Minibinder design against a Cardiobacterium GNAT family N-acetyltransferase

This site poses a problem of shape and charge. Its helices present mostly alanine, with leucine, isoleucine and proline, alongside arginine and glutamate. Alanine offers little surface to grip, so a binder has to lie close against it while also accommodating the charged side chains.

The target is a GNAT family N-acetyltransferase from Cardiobacterium, possibly one domain of it: MADLTYRTMTAADILAALALWRSIPGLALDAADEPAALAAFLERNPELSEVALANGNIIATLLCGEDGRRATFYHLAVAEHWRGHGIAHHLLTRAENRLRARGITKMRLLVLGDNALGNAYWPKQGWRQQTELNYYSKSLI

The starting design is a helical minibinder of 67 residues: SQSPEEKRQEARELVAEAREKRRRLAAAGQGGSREFRIWAILYRAVAAKLGEDPEEIERVVERLRRQ

Co-folded model of the target and the binder:
């Protein structure tokens, strides 16, 4: 059996995480995923993001940040070969426990409208789509 | 997917970028800034993954700058 380990993500994991994300069809990357931006995110949100490793290689990630009001997840990603082994659930459980310890009681994430797998996955995990809200963004650059 | 050599080259390029960013920030009087600290975090993390001596990395960066 593969030797699976789980731990919090650090800056040393950034390049391997990027390699994983680039290998996943439909996973969107933007300026927030440049190495310095990811390092800044991890520095602001220590010990919240998670990685899973098989034989020392990163095969799954979960980015997590919180602002004292709510947590947000990004880039829940599992390498194709490793899907169906409960890894995503385990990463989520680890992050949720840390958020509870911080007193955070609500989590959120966004899924692309055309991401059929993601839009099927999250309701099965007990997440509710918030159809009563509109998401707005504006660039400061 | 990336070959082992492509992964090492990407890491060397990031180290070089991080080192140059830190140098420019220090020269601009921003050596105490958060931005400088973030680039320092990246530099050390990636250099450690390469298993390279920071002084050896400095020599490689300097050689590249001369071209």
């Amino acid at each position: 059996m593969a030797d699976l380990t789980y731990r919090t993500m650090t800056a040393a994991d950034i390049l391997a995480a990027l390699a994983l994300w680039r290998s996943i069809p439909g996973l969107a990357l933007d300026a927030a995923d440049e190495p310095a931006a990811l390092a800044a995110f991890l520095e602001r949100n220590p010990e919240l993001s998670e990685v899973a490793l098989a034989n020392g290689n990163i095969i799954a990630t979960l980015l997590c940040g919180e602002d004292g009001r709510r947590a947000t997840f990004y880039h829940l990603a599992v390498a194709e070969h490793w899907r169906g082994h409960g890894i995503a659930h385990h990463l989520l459980t680890r992050a949720e426990n840390r958020l509870r310890a911080r007193g955070i009681t609500k989590m959120r994430l966004l899924v692309l409208g055309d991401n059929a797998l993601g839009n099927a996955y999250w309701p099965k995990q007990g997440w509710r789509q918030q159809t009563e809200l509109n998401y707005y963004s504006k660039s400061l650059i | 997917s990336q070959s082992p050599e492509e992964k090492r080259q990407e890491a060397r390029e990031l180290v070089a970028e991080a080192r140059e960013k830190r140098r420019r920030l220090a020269a601009a009087g921003q050596g105490g800034s958060r931005e400088f600290r973030i680039w320092a975090i990246l530099y050390r993390a990636v250099a450690a993954k390469l298993g390279e001596d920071p002084e050896e990395i400095e020599r490689v960066v300097e050689r590249l700058r001369r071209q």

All structures and outcomes here are computed predictions, and none is a laboratory measurement. The binder meets the target mainly through its second helix, with E10 and L14 contributing from the first. Mutations always refer to the binder, and each mutant is made from the running best, initially the starting design.

Mutant 1. The R34M+V46I form is predicted to perform far worse than the running best. Binder R34 has a hydrogen bond to the backbone of target A40 and a salt bridge with target E43, while V46 rests on target L15. Methionine can form neither polar link, and isoleucine adds bulk. The mutant has no reliable placement on the target, and either change could be responsible.

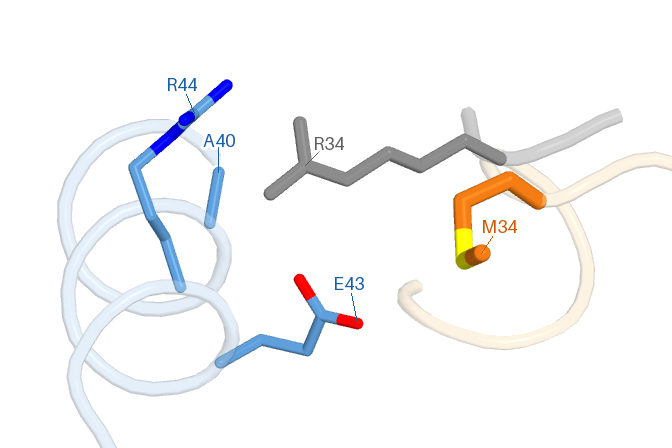
R34M overlaid on the earlier design's pose near target A40, E43 and R44, with the old side chain gray, the new one orange and target residues blue. Dashes in these pictures mark polar contacts in a single prediction; only those that persist from model to model count as bonds in the text.

Mutant 2. Versus the running best, W39L is probably a much weaker binder. Binder W39 lies against target A36, and with leucine the model finds no convincing complex. A broad indole ring may cover this small residue in a way that leucine cannot. The starting design stays.

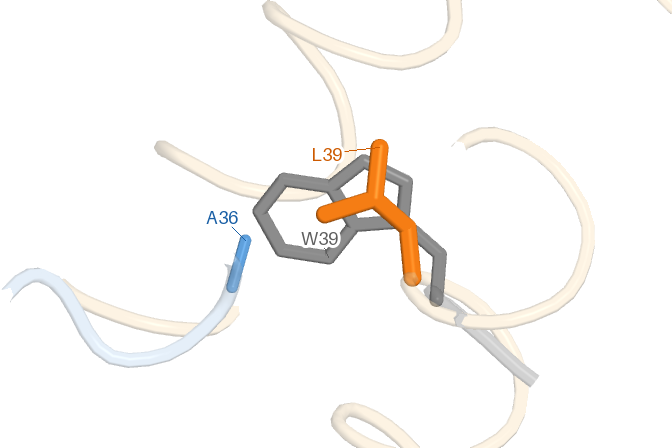
W39L beside target A36.

Mutant 3. The call for A45W is that predicted binding is sharply down. Binder A45 sits against target A11 and A12, methyl groups facing each other. The tryptophan mutant yields no dependable pose, most likely because so close an approach leaves no room for a large ring.

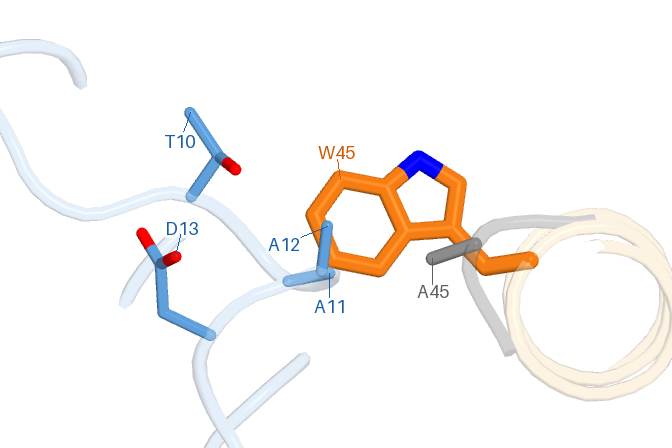
A45W superimposed on the earlier design's pose, with target T10, A11, A12 and D13.

Mutant 4. With I41Q, the binder is expected to hold the target far more loosely. Binder I41 leans on target E43, and glutamine leaves the binding position uncertain. Although glutamate is charged, its stem is hydrocarbon, which may explain why a nonpolar neighbour suits it better than an amide.

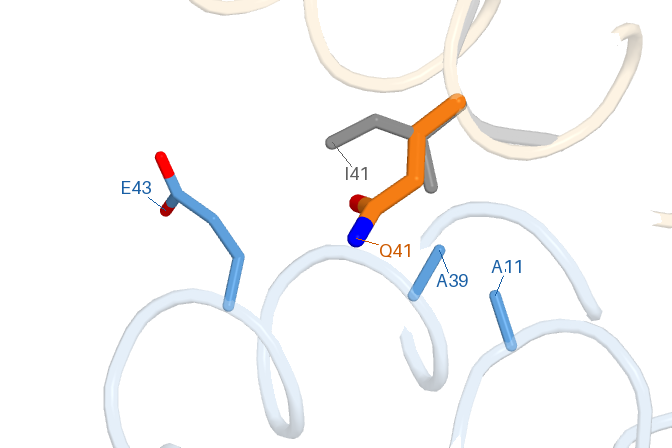
I41Q with target A11, A39 and E43.

Mutant 5. Against the target, K49Q+V61I performs far better than the running best in the prediction. Binder K49 only rests against target A12, whereas Q49 forms a hydrogen bond to its backbone. Position 61, in the third helix, has no persistent target contact as either valine or isoleucine. The new bond is an attractive explanation, since backbone is the only polar partner alanine offers, but I61 might also help through the binder's fold. Both mutations are carried forward.

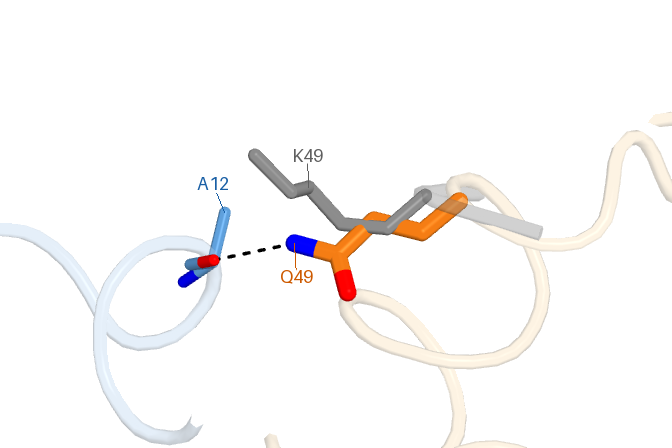
K49Q next to target A12.

Mutant 6. Q9R is probably as good a binder as the running best. Neither glutamine nor arginine at this first-helix position keeps contact with the target, which is consistent with the added charge making little difference. The mutation is not kept.

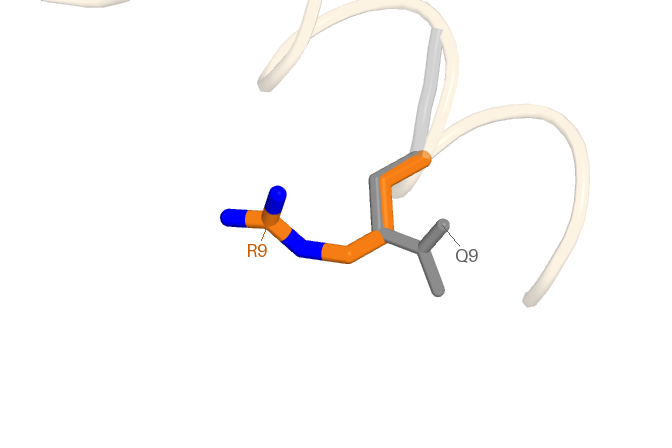
Q9R, with no target residue near enough to draw.

Mutant 7. For Q2W+R37K, computed binding drops steeply. Binder Q2, in a loop, only grazes target A19 and R22, while W2 settles against A19. In the second helix, K37 preserves the salt bridge that R37 makes with target E43 and also lies against that residue. The contacts do not explain the loss, and neither mutation is kept.

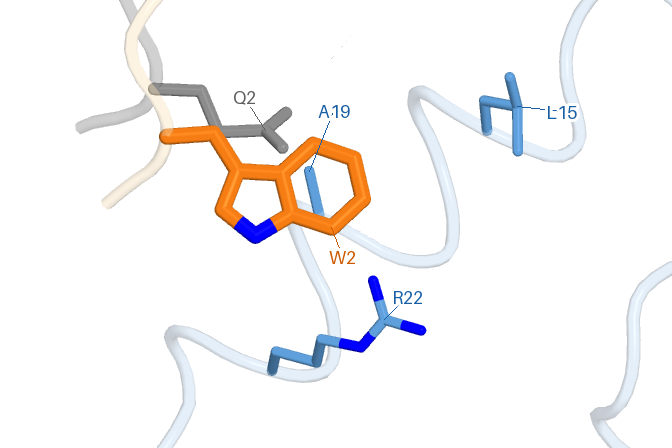
Q2W with target L15, A19 and R22.

Mutant 8. I41V+L42F is modelled as binding much more loosely. Binder I41 contacts target E43, and L42 sits over target P35 and A36, but the mutant cannot be placed with confidence. Both replacements are hydrophobic, so shape is the likelier issue: valine may fall short, phenylalanine may crowd the surface, or both.

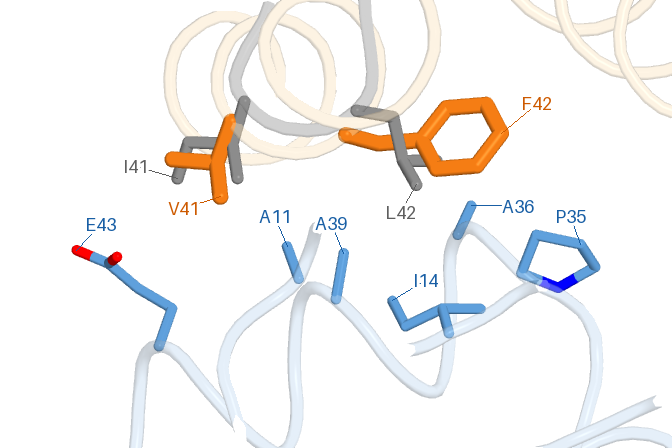
L42F and I41V with target A11, I14, P35, A36, A39 and E43.

Mutant 9. The R34Y+I38L form is expected to fare far worse than the running best. Tyrosine removes the charge that binder R34 offers target E43. Leucine shifts the side-chain branch at position 38, where isoleucine nestles against target A39, A40 and E43. No trustworthy pose emerges, and the two effects cannot be separated.

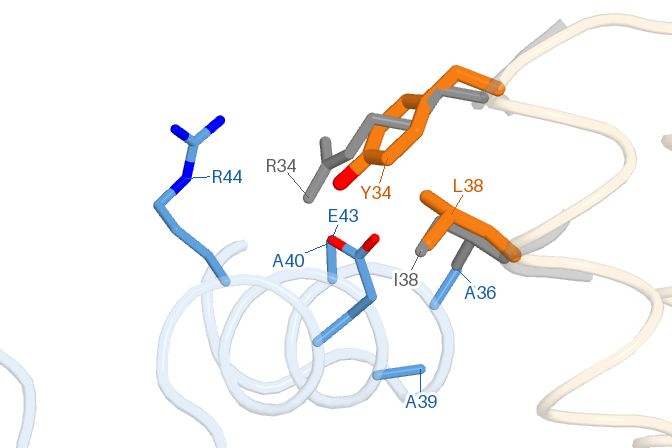
I38L and R34Y overlaid on the earlier design's pose, with target A36, A39, A40, E43 and R44.

Mutant 10. Compared with the running best, E10S+R37Y is probably much the weaker binder. Binder E10 lies on target L15 and pairs with target R22, while binder R37 pairs with target E43. The mutant gives up both charges along with the reach of E10, and has no well-defined position on the target. Either mutation, or their combination, could account for this.

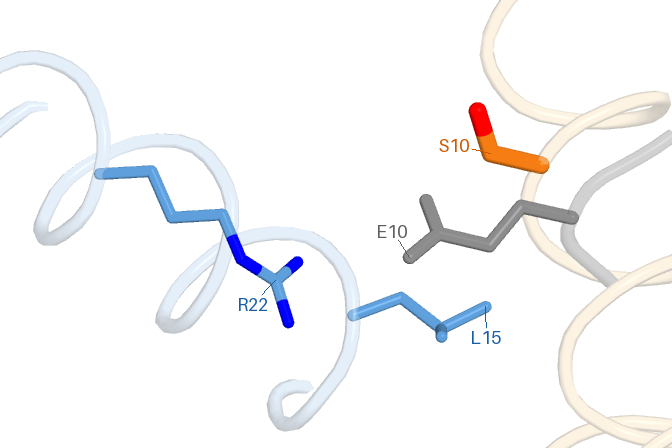
E10S near target L15 and R22.

Mutant 11. The call for R22M is that predicted binding is up. This is the binder's own R22, in the first helix, and it has no lasting target contact before or after. The interface contacts therefore offer no explanation, though an effect on the binder's fold or net charge is possible. R22M joins K49Q+V61I in the running best.

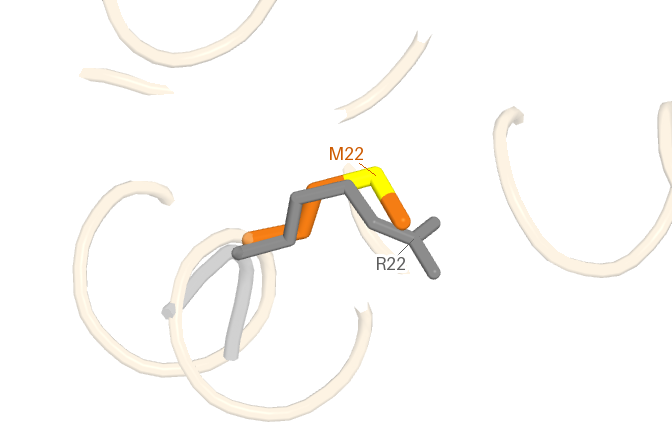
Binder R22M, with no target residue close enough to show.

Mutant 12. With Q49F, the binder is predicted to hold the target more loosely. Phenylalanine cannot make the hydrogen bond from binder Q49 to the backbone of target A12, and it finds no stable contact in exchange. This single change supports the inference that the amide is useful here, so Q49 stays.

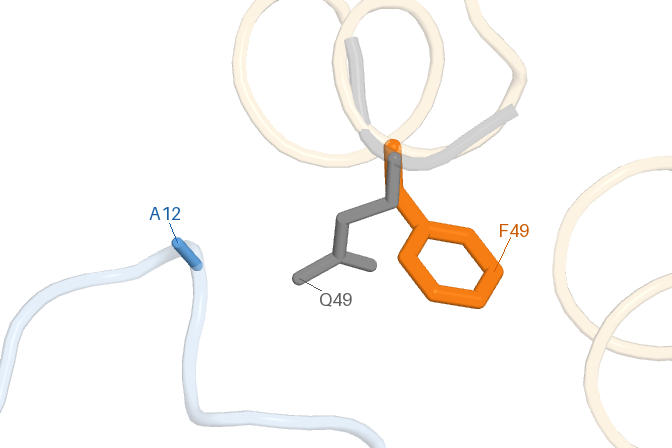
Q49F beside target A12.

Mutant 13. In the model, I38V+L42W performs far worse than the running best. Valine shortens the side chain facing target A39, A40 and E43, while tryptophan greatly enlarges the one facing target P35 and A36. The complex is no longer confidently predicted. A gap, a clash or both could be the cause.

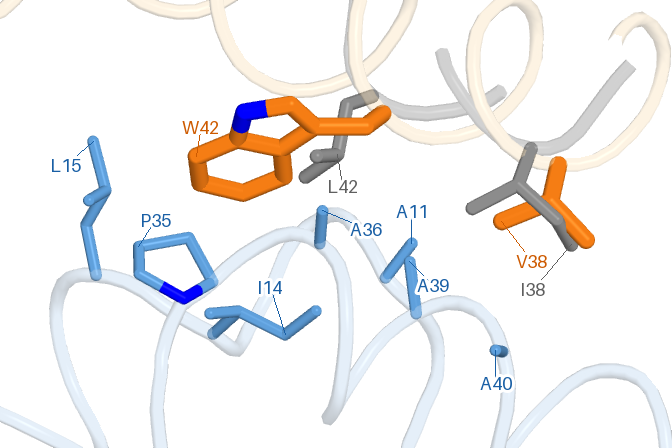
L42W and I38V among target A11, I14, L15, P35, A36, A39 and A40.

Mutant 14. E10D+R34F is probably an equally good binder. The shorter D10 loses the salt bridge to target R22 and only brushes target L15. F34 trades the polar links of arginine for packing against target A40, E43 and R44, and binder R37 gains packing on E43. The new packing may offset the losses, or those polar links may matter little. The tolerated ring also casts some suspicion on I38L in mutant 9, although tyrosine differs from phenylalanine. The running best is unchanged.

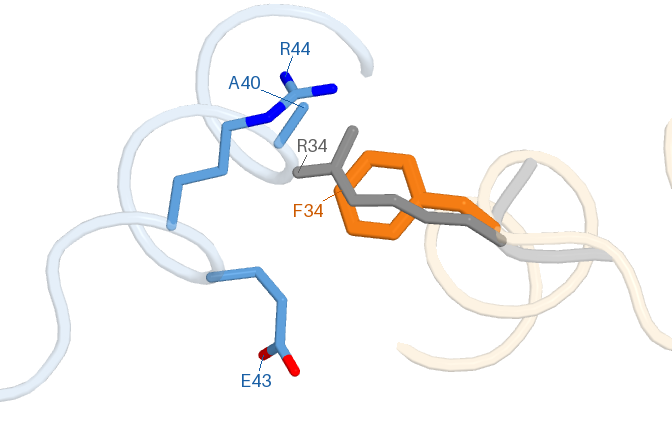
R34F with target A40, E43 and R44.

Mutant 15. For L42W alone, predicted binding is far down. Leucine fits over target P35 and A36, whereas tryptophan leaves no credible pose, presumably because it is too large for the space. This mutation is enough to account for mutant 13, leaving the effect of I38V unknown.

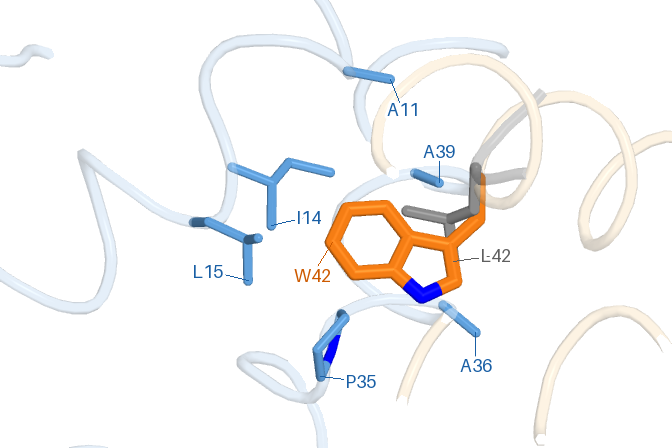
L42W with target A11, I14, L15, P35, A36 and A39.

Mutant 16. L14S+A45V is expected to bind far more loosely. Binder L14 covers target L15 and P35, but S14 hardly reaches L15 and loses P35. V45 keeps the contacts of alanine with target A11 and A12, while binder L42 loses its contact with target A36. Serine may leave the nonpolar patch uncovered, and valine may prop the helix away from the surface; neither is tested alone.

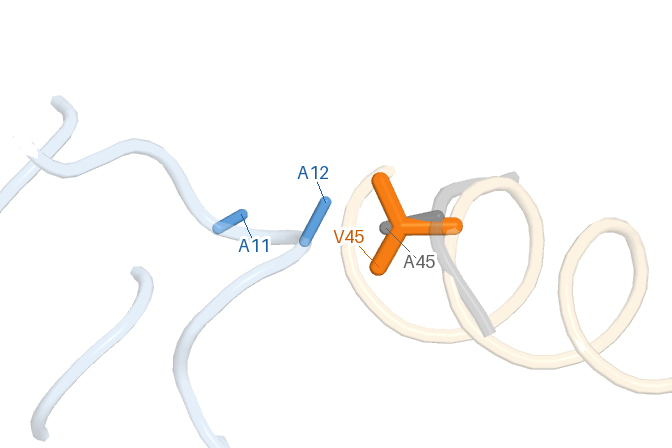
A45V against target A11 and A12.

Mutant 17. The E10M+L14D form is predicted to do far worse than the running best, and has no reliable pose. Methionine cannot pair with target R22 as binder E10 does, and aspartate puts a charge where binder L14 meets target L15 and P35. Since mutant 14 tolerates losing that salt bridge, the charge on a nonpolar patch is the more plausible cause, though it is not isolated.

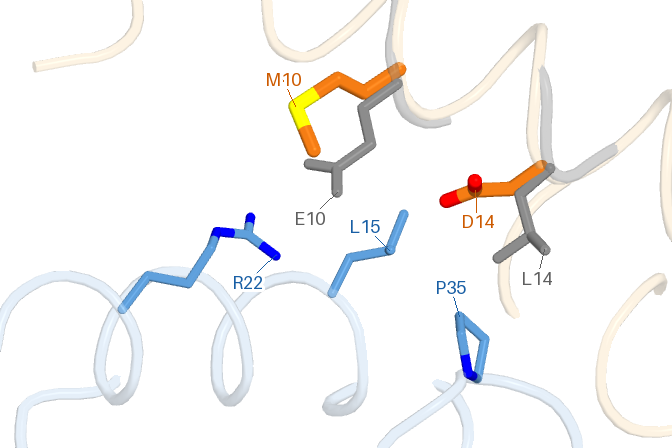
L14D and E10M superimposed on the earlier design's pose, with target L15, R22 and P35.

The overall best design carries R22M+K49Q+V61I. It has a confidently modelled interface and is predicted to bind far better than the start: SQSPEEKRQEARELVAEAREKMRRLAAAGQGGSREFRIWAILYRAVAAQLGEDPEEIERVIERLRRQ

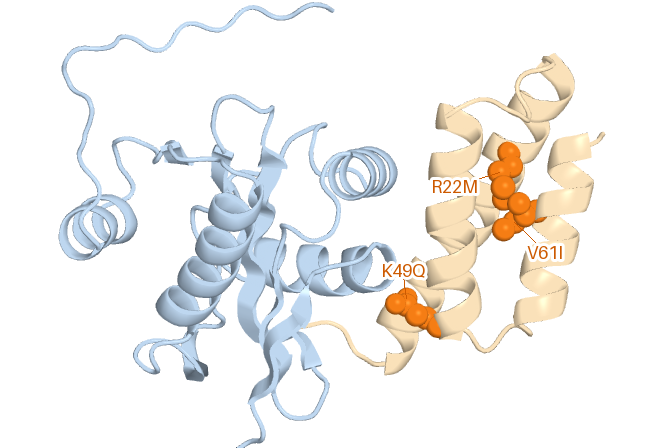
The final complex, with the target pale blue, the binder pale orange and side chains that differ from the start as orange spheres.

For this target, the predictions favor a closely fitted nonpolar face on the second helix. Single mutations support W39 over target A36, I41 against target E43, L42 on target P35 and A36, and a small A45 opposite target A11 and A12. Binder L14 and V46 cover target L15, and I38 meets target A39, A40 and E43. These are worth retaining, although they are changed only in paired mutations.

Around that face, the predictions favor glutamine at binder position 49, which reaches the backbone of target A12. The best design also pairs E10 with target R22, and R34 and R37 with target E43, but D10 and F34 together appear an even substitute. M22 helps from outside the interface, while the contribution of I61 is unresolved.

The predictions argue against large rings at binder positions 42 and 45, phenylalanine at 49, shrinking W39 to leucine, a polar amide at 41 and, less certainly, polar or charged residues at 14.